Nanobody mutations against an L,D-TPase catalytic domain-containing protein

Target sequence: MFPRLAFAIAVAAGSILVGSPAQAAPEVVAFSGNYPSGTIVVRTNERRLYLVLGDGSAMRYKVGVGRAGKQWAGVSRVDGKYTYPAWAPPPEIRRDKPSLPEVIPGGSPHNPMGVAALTLTGGEYAIHGTNSPKSIGGFVSYGCIRMYNQDIADLYQRVQVGTPVVVQ

Starting nanobody, numbered sequentially along the chain: QVQLVESGGGLVQPRGSLRLSCAASGFDIKGYRMSWYRQAPGKEREMVSTINSSLSIMNYSDSVKGRFTISRDNAKNTVYLHMNSLKPEDTAVYYCNAYRNDDGPWGQGTQVTVSS

Computed backbone of the complex, before any changes:
Amino acid sequence: MFPRLAFAIAVAAGSILVGSPAQAAPEVVAFSGNYPSGTIVVRTNERRLYLVLGDGSAMRYKVGVGRAGKQWAGVSRVDGKYTYPAWAPPPEIRRDKPSLPEVIPGGSPHNPMGVAALTLTGGEYAIHGTNSPKSIGGFVSYGCIRMYNQDIADLYQRVQVGTPVVVQ
Amino acid sequence: QVQLVESGGGLVQPRGSLRLSCAASGFDIKGYRMSWYRQAPGKEREMVSTINSSLSIMNYSDSVKGRFTISRDNAKNTVYLHMNSLKPEDTAVYYCNAYRNDDGPWGQGTQVTVSS
């Protein structure tokens, strides 16, 4: 029985003062899912990522997710962490934008990965920063999870290789 | 049979260039993170570069950043390491690896020797 559910929701919302309005900084919120502490949960329809803290709360981040036809769901793990990764546009993107260079260096303002990437098992998806902050909160990607650069930098320091990731 | 075969190694002068190739057979590299490792005599095997599958996110060890470029051609089922500005310290056996779900094949290696 959860007699304090209504109270806990109101009290946990008091952490919303941490974030910046322009960059949607992370905030601690009530989170009722039954996930181990340290699990990343992405709720695609909410355009939100939660890092479970284990005390009935999570850190919540605003994210960009896959556009129609590019969304996915499943269980994965972080299998790599990279700061300022280099990026080569995949063939699908290169066909749409043939003027793109073969490789975009890490740290370039043109690099869509931004300041960091967490790659996921299976090799198709990542949670990463962005060079297009206006896209955060939208249904915009080919399936990867985009974050503000400040937010991926924060998340990066909190998670490790092996961190469970649930996308729903 | 799943197999990775490296080629393109050899003897090269300092500041020279080589291109290593890693041809895969028996599986489609498209779903794999592909990597180059190297092992110099008396040293542990170390990561040189990685390229993720569909995302094409690339990473390089500090010792090769700016000099080496990893690439993949999924249609040819092949991964490359373009090596520029070579130094004697790059002398090693270079191995290709495919990785998915905590496992994957290794190649037998190709020797790169940079003369002093």

All structures here are models, and the binding outcomes were computed from them, not measured.

1. The first round tried G31K in CDR1. The starting nanobody, the initial parent, had no reliable placement on the target, so G31 had no known partners. The mutant was predicted to bind worse and was not reliably placed either.

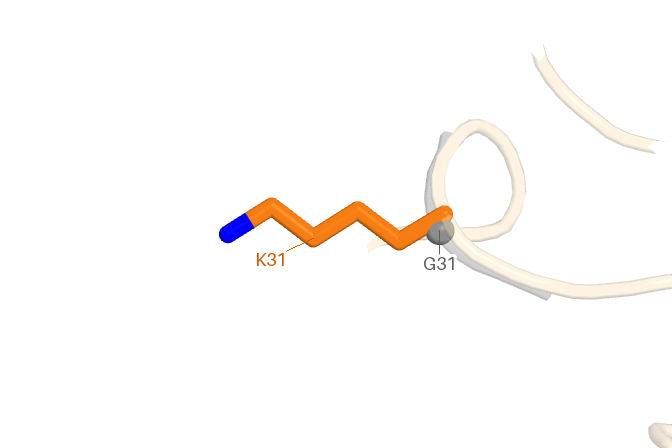
G31K, with no target residue near enough to draw; close-ups show old side chains in gray, new ones in orange and target residues in blue. Throughout, dashed lines are the polar contacts of just the one model drawn; the description keeps to bonds found in a majority of the models.

2. N52Y and S54D replaced two small polar CDR2 residues, also without assignable contacts. The pair was predicted to diminish binding, and the docking stayed too uncertain to say why.

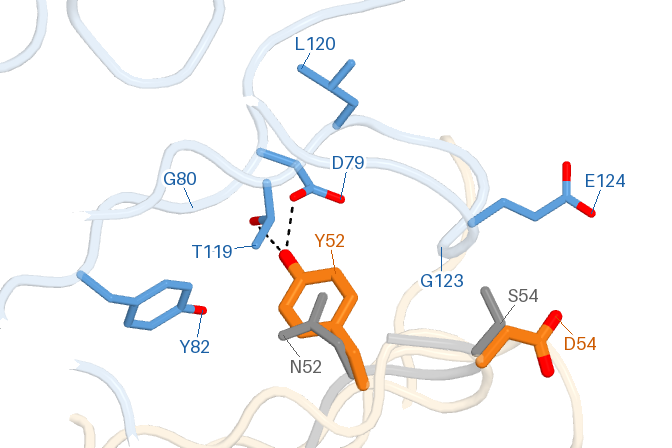
N52Y and S54D with target residues including Y82, T119 and E124.

3. R33Y in CDR1 was combined with N52H, S53R and S54T in CDR2, all at sites with unknown partners. Predicted binding was worse, and no dependable interface emerged.

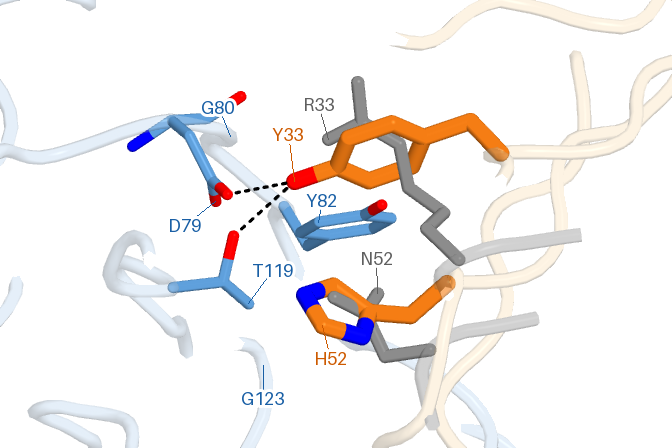
R33Y and N52H with target residues including D79, Y82 and T119.

4. L55Q made a CDR2 leucine polar, while D102Y removed a CDR3 charge. Neither old residue had a defined contact. This variant was predicted to bind worse, with its position still unresolved.

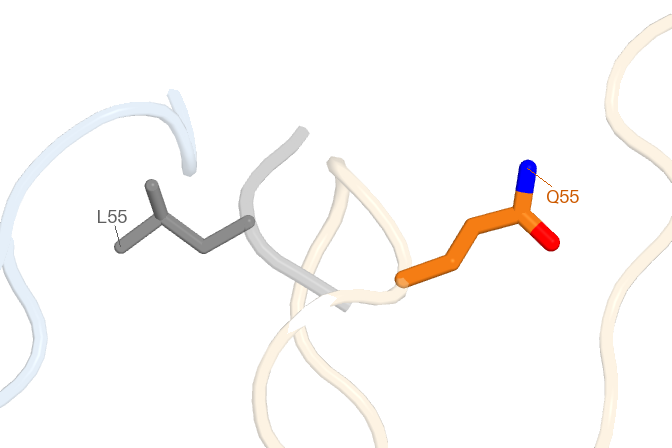
L55Q, with the old binder overlaid on the new pose and no target residue near enough to draw.

5. R33E reversed a CDR1 charge and I57W enlarged a CDR2 side chain, again with no established contacts. The mutations were predicted to diminish binding, and the model gave no structural explanation.

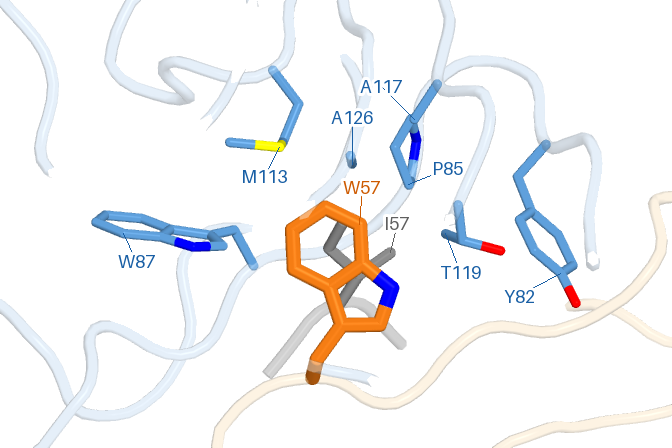
I57W with target residues including Y82, P85 and M113.

6. R33Y returned, this time with S54N, on the same unplaced parent. The mutant was predicted to bind worse and likewise lacked a credible pose. The starting sequence remained the parent.

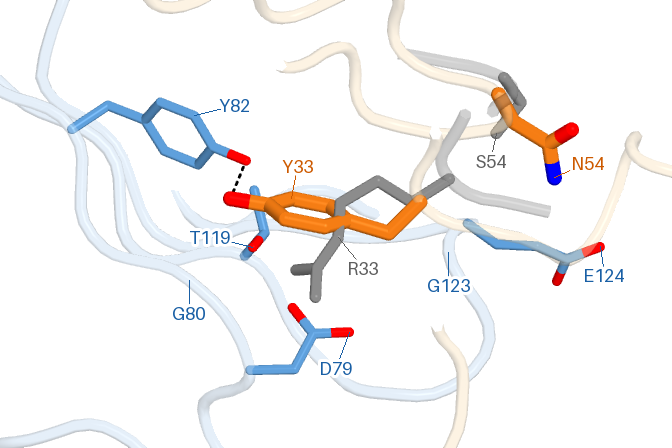
R33Y and S54N with target residues including D79, Y82 and E124.

7. S54K and M58I changed two CDR2 residues whose partners were unknown. Together they were predicted to boost binding greatly, and this variant became the parent. It had a well-defined pose, in which K54 packed against target G123 and E124, made a salt bridge to E124 and formed a backbone hydrogen bond with G123. I58 rested on target A86, and their backbones also hydrogen-bonded. Lysine plausibly complemented the acidic site, while β-branched isoleucine may have favored an extended backbone suited to pairing. Neither mutation was tested alone.

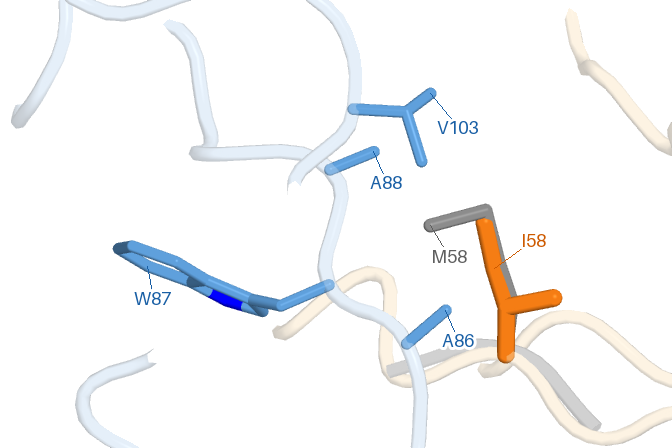
M58I with target A86, W87, A88 and V103.

8. I57R put a charged side chain where isoleucine had packed against target P85 and M113. It was predicted to diminish binding sharply and was dropped. The defined pose disappeared, probably because this nonpolar patch could not compensate for burying an arginine.

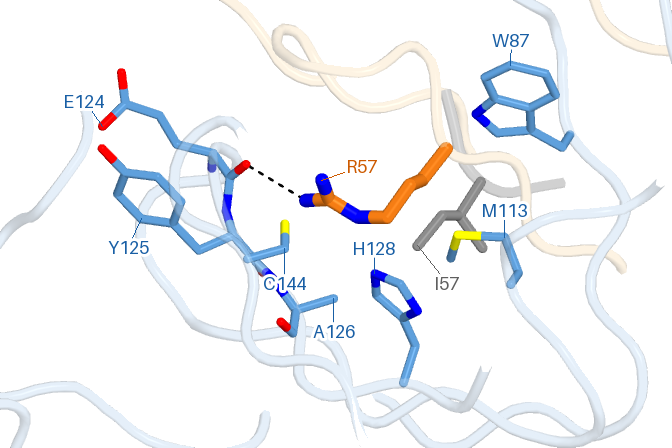
I57R with target residues including W87, M113 and Y125.

9. R33K, N52S, L55R and I58W came as a set. R33 had hydrogen-bonded to target Y82 and the D79 backbone, and N52 had grazed T119. L55 had made backbone hydrogen bonds to target W87 and G123 and packed against E124, Y125, A126 and C144, while I58 had paired with A86. The mutant was predicted to bind far worse and could no longer be placed reliably. Charge at 55 or bulk at 58 could have been responsible, but the four effects were inseparable.

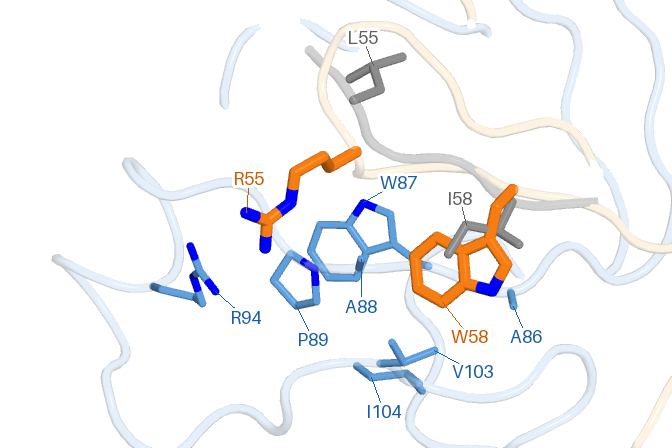
L55R and I58W, overlaid on the parent's pose, with target residues including A86, W87 and V103.

10. R33N shortened and neutralized the residue that had reached target Y82 and the D79 backbone. Predicted binding was worse, so arginine stayed. N33 hydrogen-bonded to D79 but not Y82. Binder I57 gained packing against target Y82 and A117, but salt bridges from K54 to target E124 and from D102 to target R77 were lost. Asparagine probably lacked the reach to link D79 and Y82.

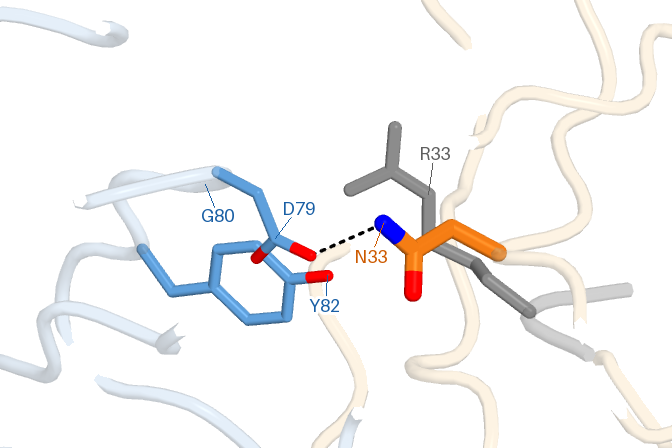
R33N with target D79, G80 and Y82.

11. S53H, L55T, I58F and N59Y reworked CDR2. S53 had hydrogen-bonded to the target G123 backbone, L55 had lain against E124 through A126 and C144, I58 had paired with A86, and N59 had touched Y82. The set was predicted to diminish binding severely, leaving no trustworthy pose. Three new rings may have crowded the loop, or threonine may have filled the leucine's space poorly.

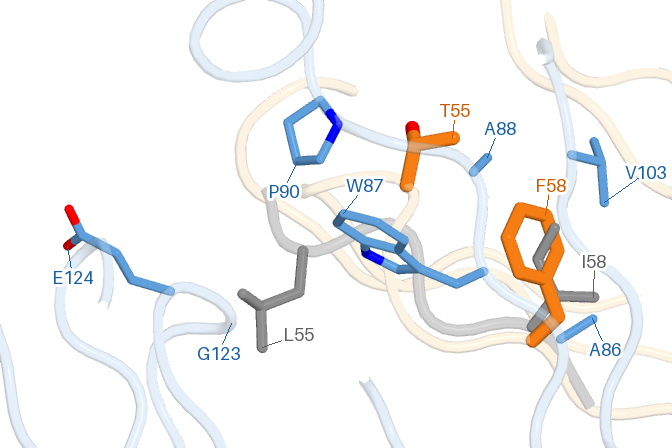
L55T and I58F, overlaid on the parent's pose, with target residues including A86, W87 and E124.

12. The next mutations were R33S, S53R, S56F and I57P. S56 had packed against target A88 and paired with its backbone, while R33, S53 and I57 had held the contacts described above. This variant was predicted to bind much worse, and its docking became uncertain. Proline could have distorted the backbone pairing and serine lacked arginine's reach, though no single cause was isolated.

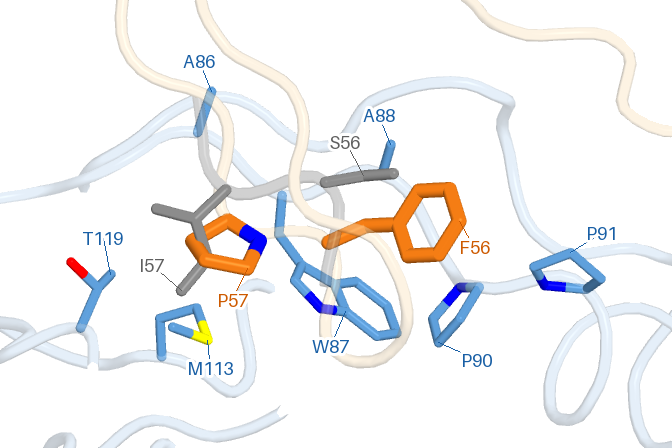
I57P and S56F with target residues including A86, A88 and M113.

13. L55Y enlarged the leucine lying against target E124 through A126 and C144, and Y99R replaced a CDR3 tyrosine that only brushed target D79. The pair was predicted to diminish binding and was not kept. Y55 retained the W87 hydrogen bond and C144 contact, but packed against M113 and H128 instead of E124 through A126. R99 still only brushed D79. Despite some new contacts elsewhere, hydrogen bonds from R33 to target Y82 and from K54 to target G123 disappeared, suggesting that the larger ring may have shifted the binder.

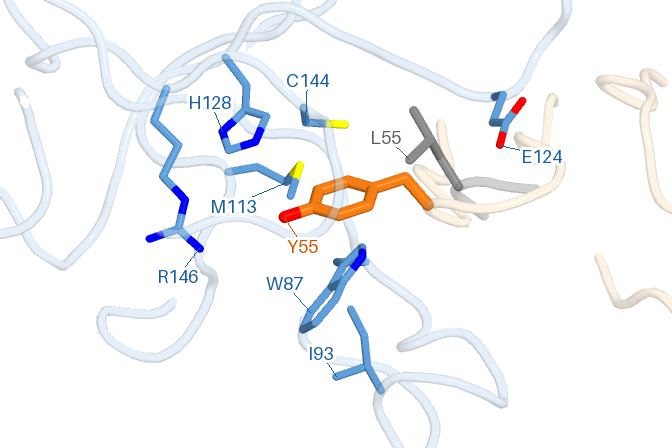
L55Y with target residues including W87, M113, H128 and C144.

14. S56G removed the side chain from the serine that had packed and backbone-paired with target A88. The mutant was predicted to bind better and became the parent. G56 kept the hydrogen bond but lost the packing. K54 and L55 also lost their backbone bonds to target G123, and L55 left C144. The contacts therefore did not explain the gain, although glycine's backbone freedom might have relieved strain in the loop.

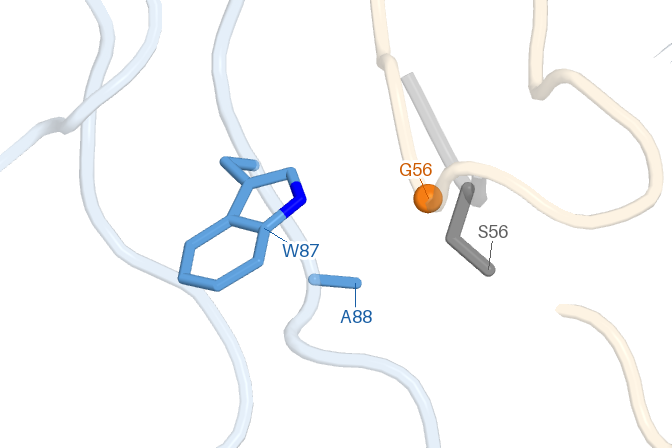
S56G with target W87 and A88.

15. R100Y and N101G altered two CDR3 residues with no persistent target contact. They were predicted to diminish binding and were discarded. Y100 packed against target G122, while G101 just grazed R77. These contacts did not account for the decline, but glycine may have made the loop too flexible.

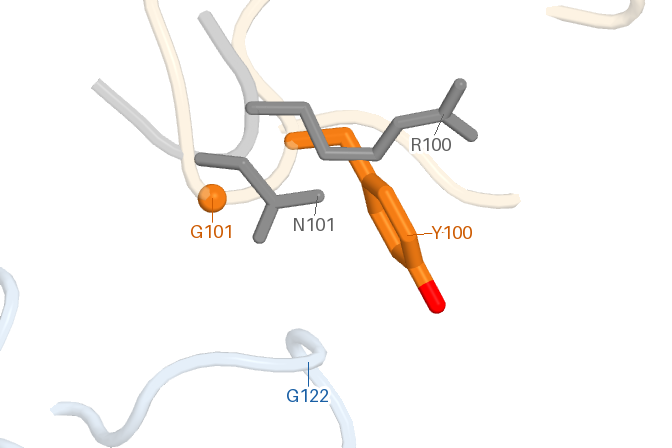
N101G and R100Y with target G122.

16. G31K, Y32W and M34V in CDR1 were combined with D102G in CDR3. None of the old residues had steadily touched the target in this parent. The set was predicted to boost binding, and all four were carried forward. The new residues made no steady contacts either, but binder I57 gained packing against target T119. The benefit was presumably indirect, perhaps through loop shape or a more positive charge. G31K had been unfavorable alone in round 1, so its contribution here was unclear.

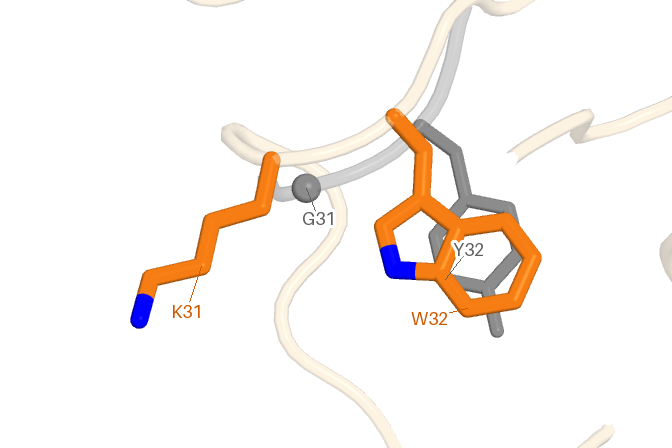
G31K and Y32W, with no target residue near enough to draw.

17. S53V was paired with R100Y, at two positions that lacked steady contacts in the parent. The variant was predicted to bind better and took over as parent. V53 made no lasting contact, and Y100 packed against target G122, whose missing side chain could let a ring approach closely. Binder K31 now packed and salt-bridged with target E124, and N52 packed against T119. Y100 had made the same contact in round 15, so that contact alone could not explain the different outcome.

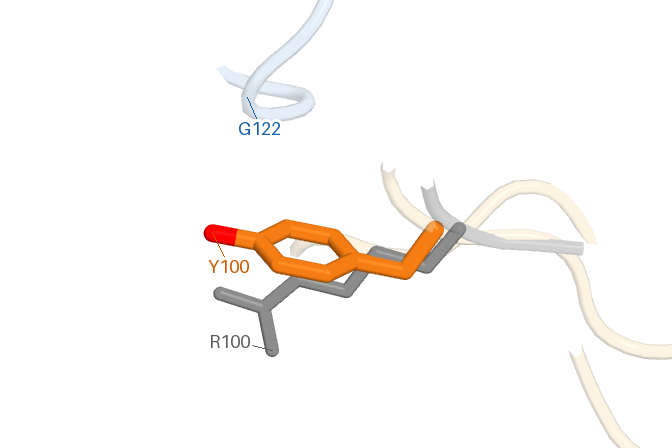
R100Y with target G122.

18. R33Y was tried alone, replacing an arginine that now formed a salt bridge with target D79 besides hydrogen-bonding to its backbone and to Y82. It was predicted to diminish binding greatly and was rejected. Y33 packed against D79 and hydrogen-bonded to it and T119, but could not supply the salt bridge. Binder N52 lost its contacts with target Y82 and T119, and I57 lost Y82. As in round 10, arginine's combination of charge and reach seemed hard to replace.

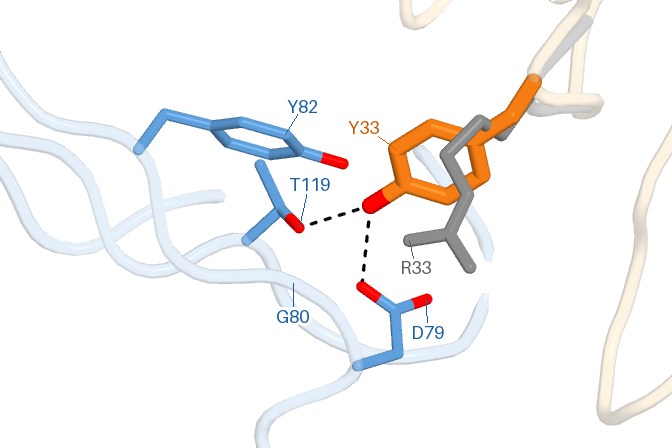
R33Y with target D79, G80, Y82 and T119.

The best design came from round 17 and was predicted to bind far better than the start. It carried G31K, Y32W, M34V, S53V, S54K, S56G, M58I, R100Y and D102G: QVQLVESGGGLVQPRGSLRLSCAASGFDIKKWRVSWYRQAPGKEREMVSTINVKLGIINYSDSVKGRFTISRDNAKNTVYLHMNSLKPEDTAVYYCNAYYNGDGPWGQGTQVTVSS

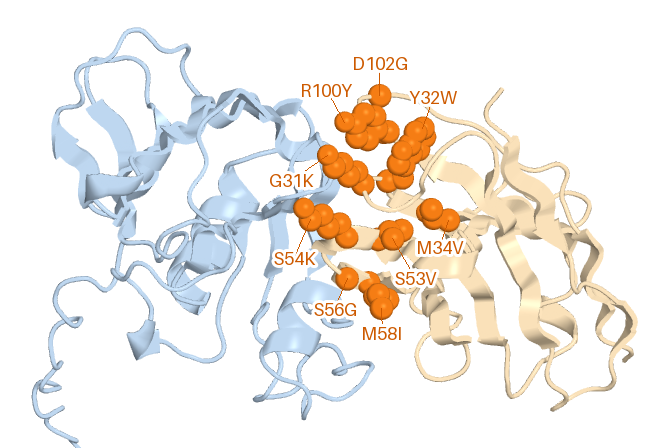
The final complex, with the target in pale blue, the binder in pale orange and side chains that differ from the start as orange spheres.

Overall, the predictions favored an interface built around CDR2, with backbone hydrogen bonds from L55, G56 and I58 to target W87, A88 and A86, respectively. Glycine was preferred to serine at 56. Medium-sized nonpolar side chains suited the neighboring positions: L55 against target E124 and Y125, I57 against Y82, P85, M113, A117 and T119, and I58 against A86.

Around that core, the models favored positive charges facing the target's acids, with R33 linking D79 and Y82, and K31 and K54 meeting E124. Binder N52 and N59 added contacts to target Y82, framework R72 bonded to the A88 backbone, and CDR3 contributed Y99 against D79 and Y100 and N101 at G122.

The clearest things to avoid, according to the predictions, were replacing R33 and putting arginine at 57. Polar or aromatic residues at 55, large rings at 56 through 58 and proline at 57 also appeared only in variants predicted to bind worse, though always alongside other mutations.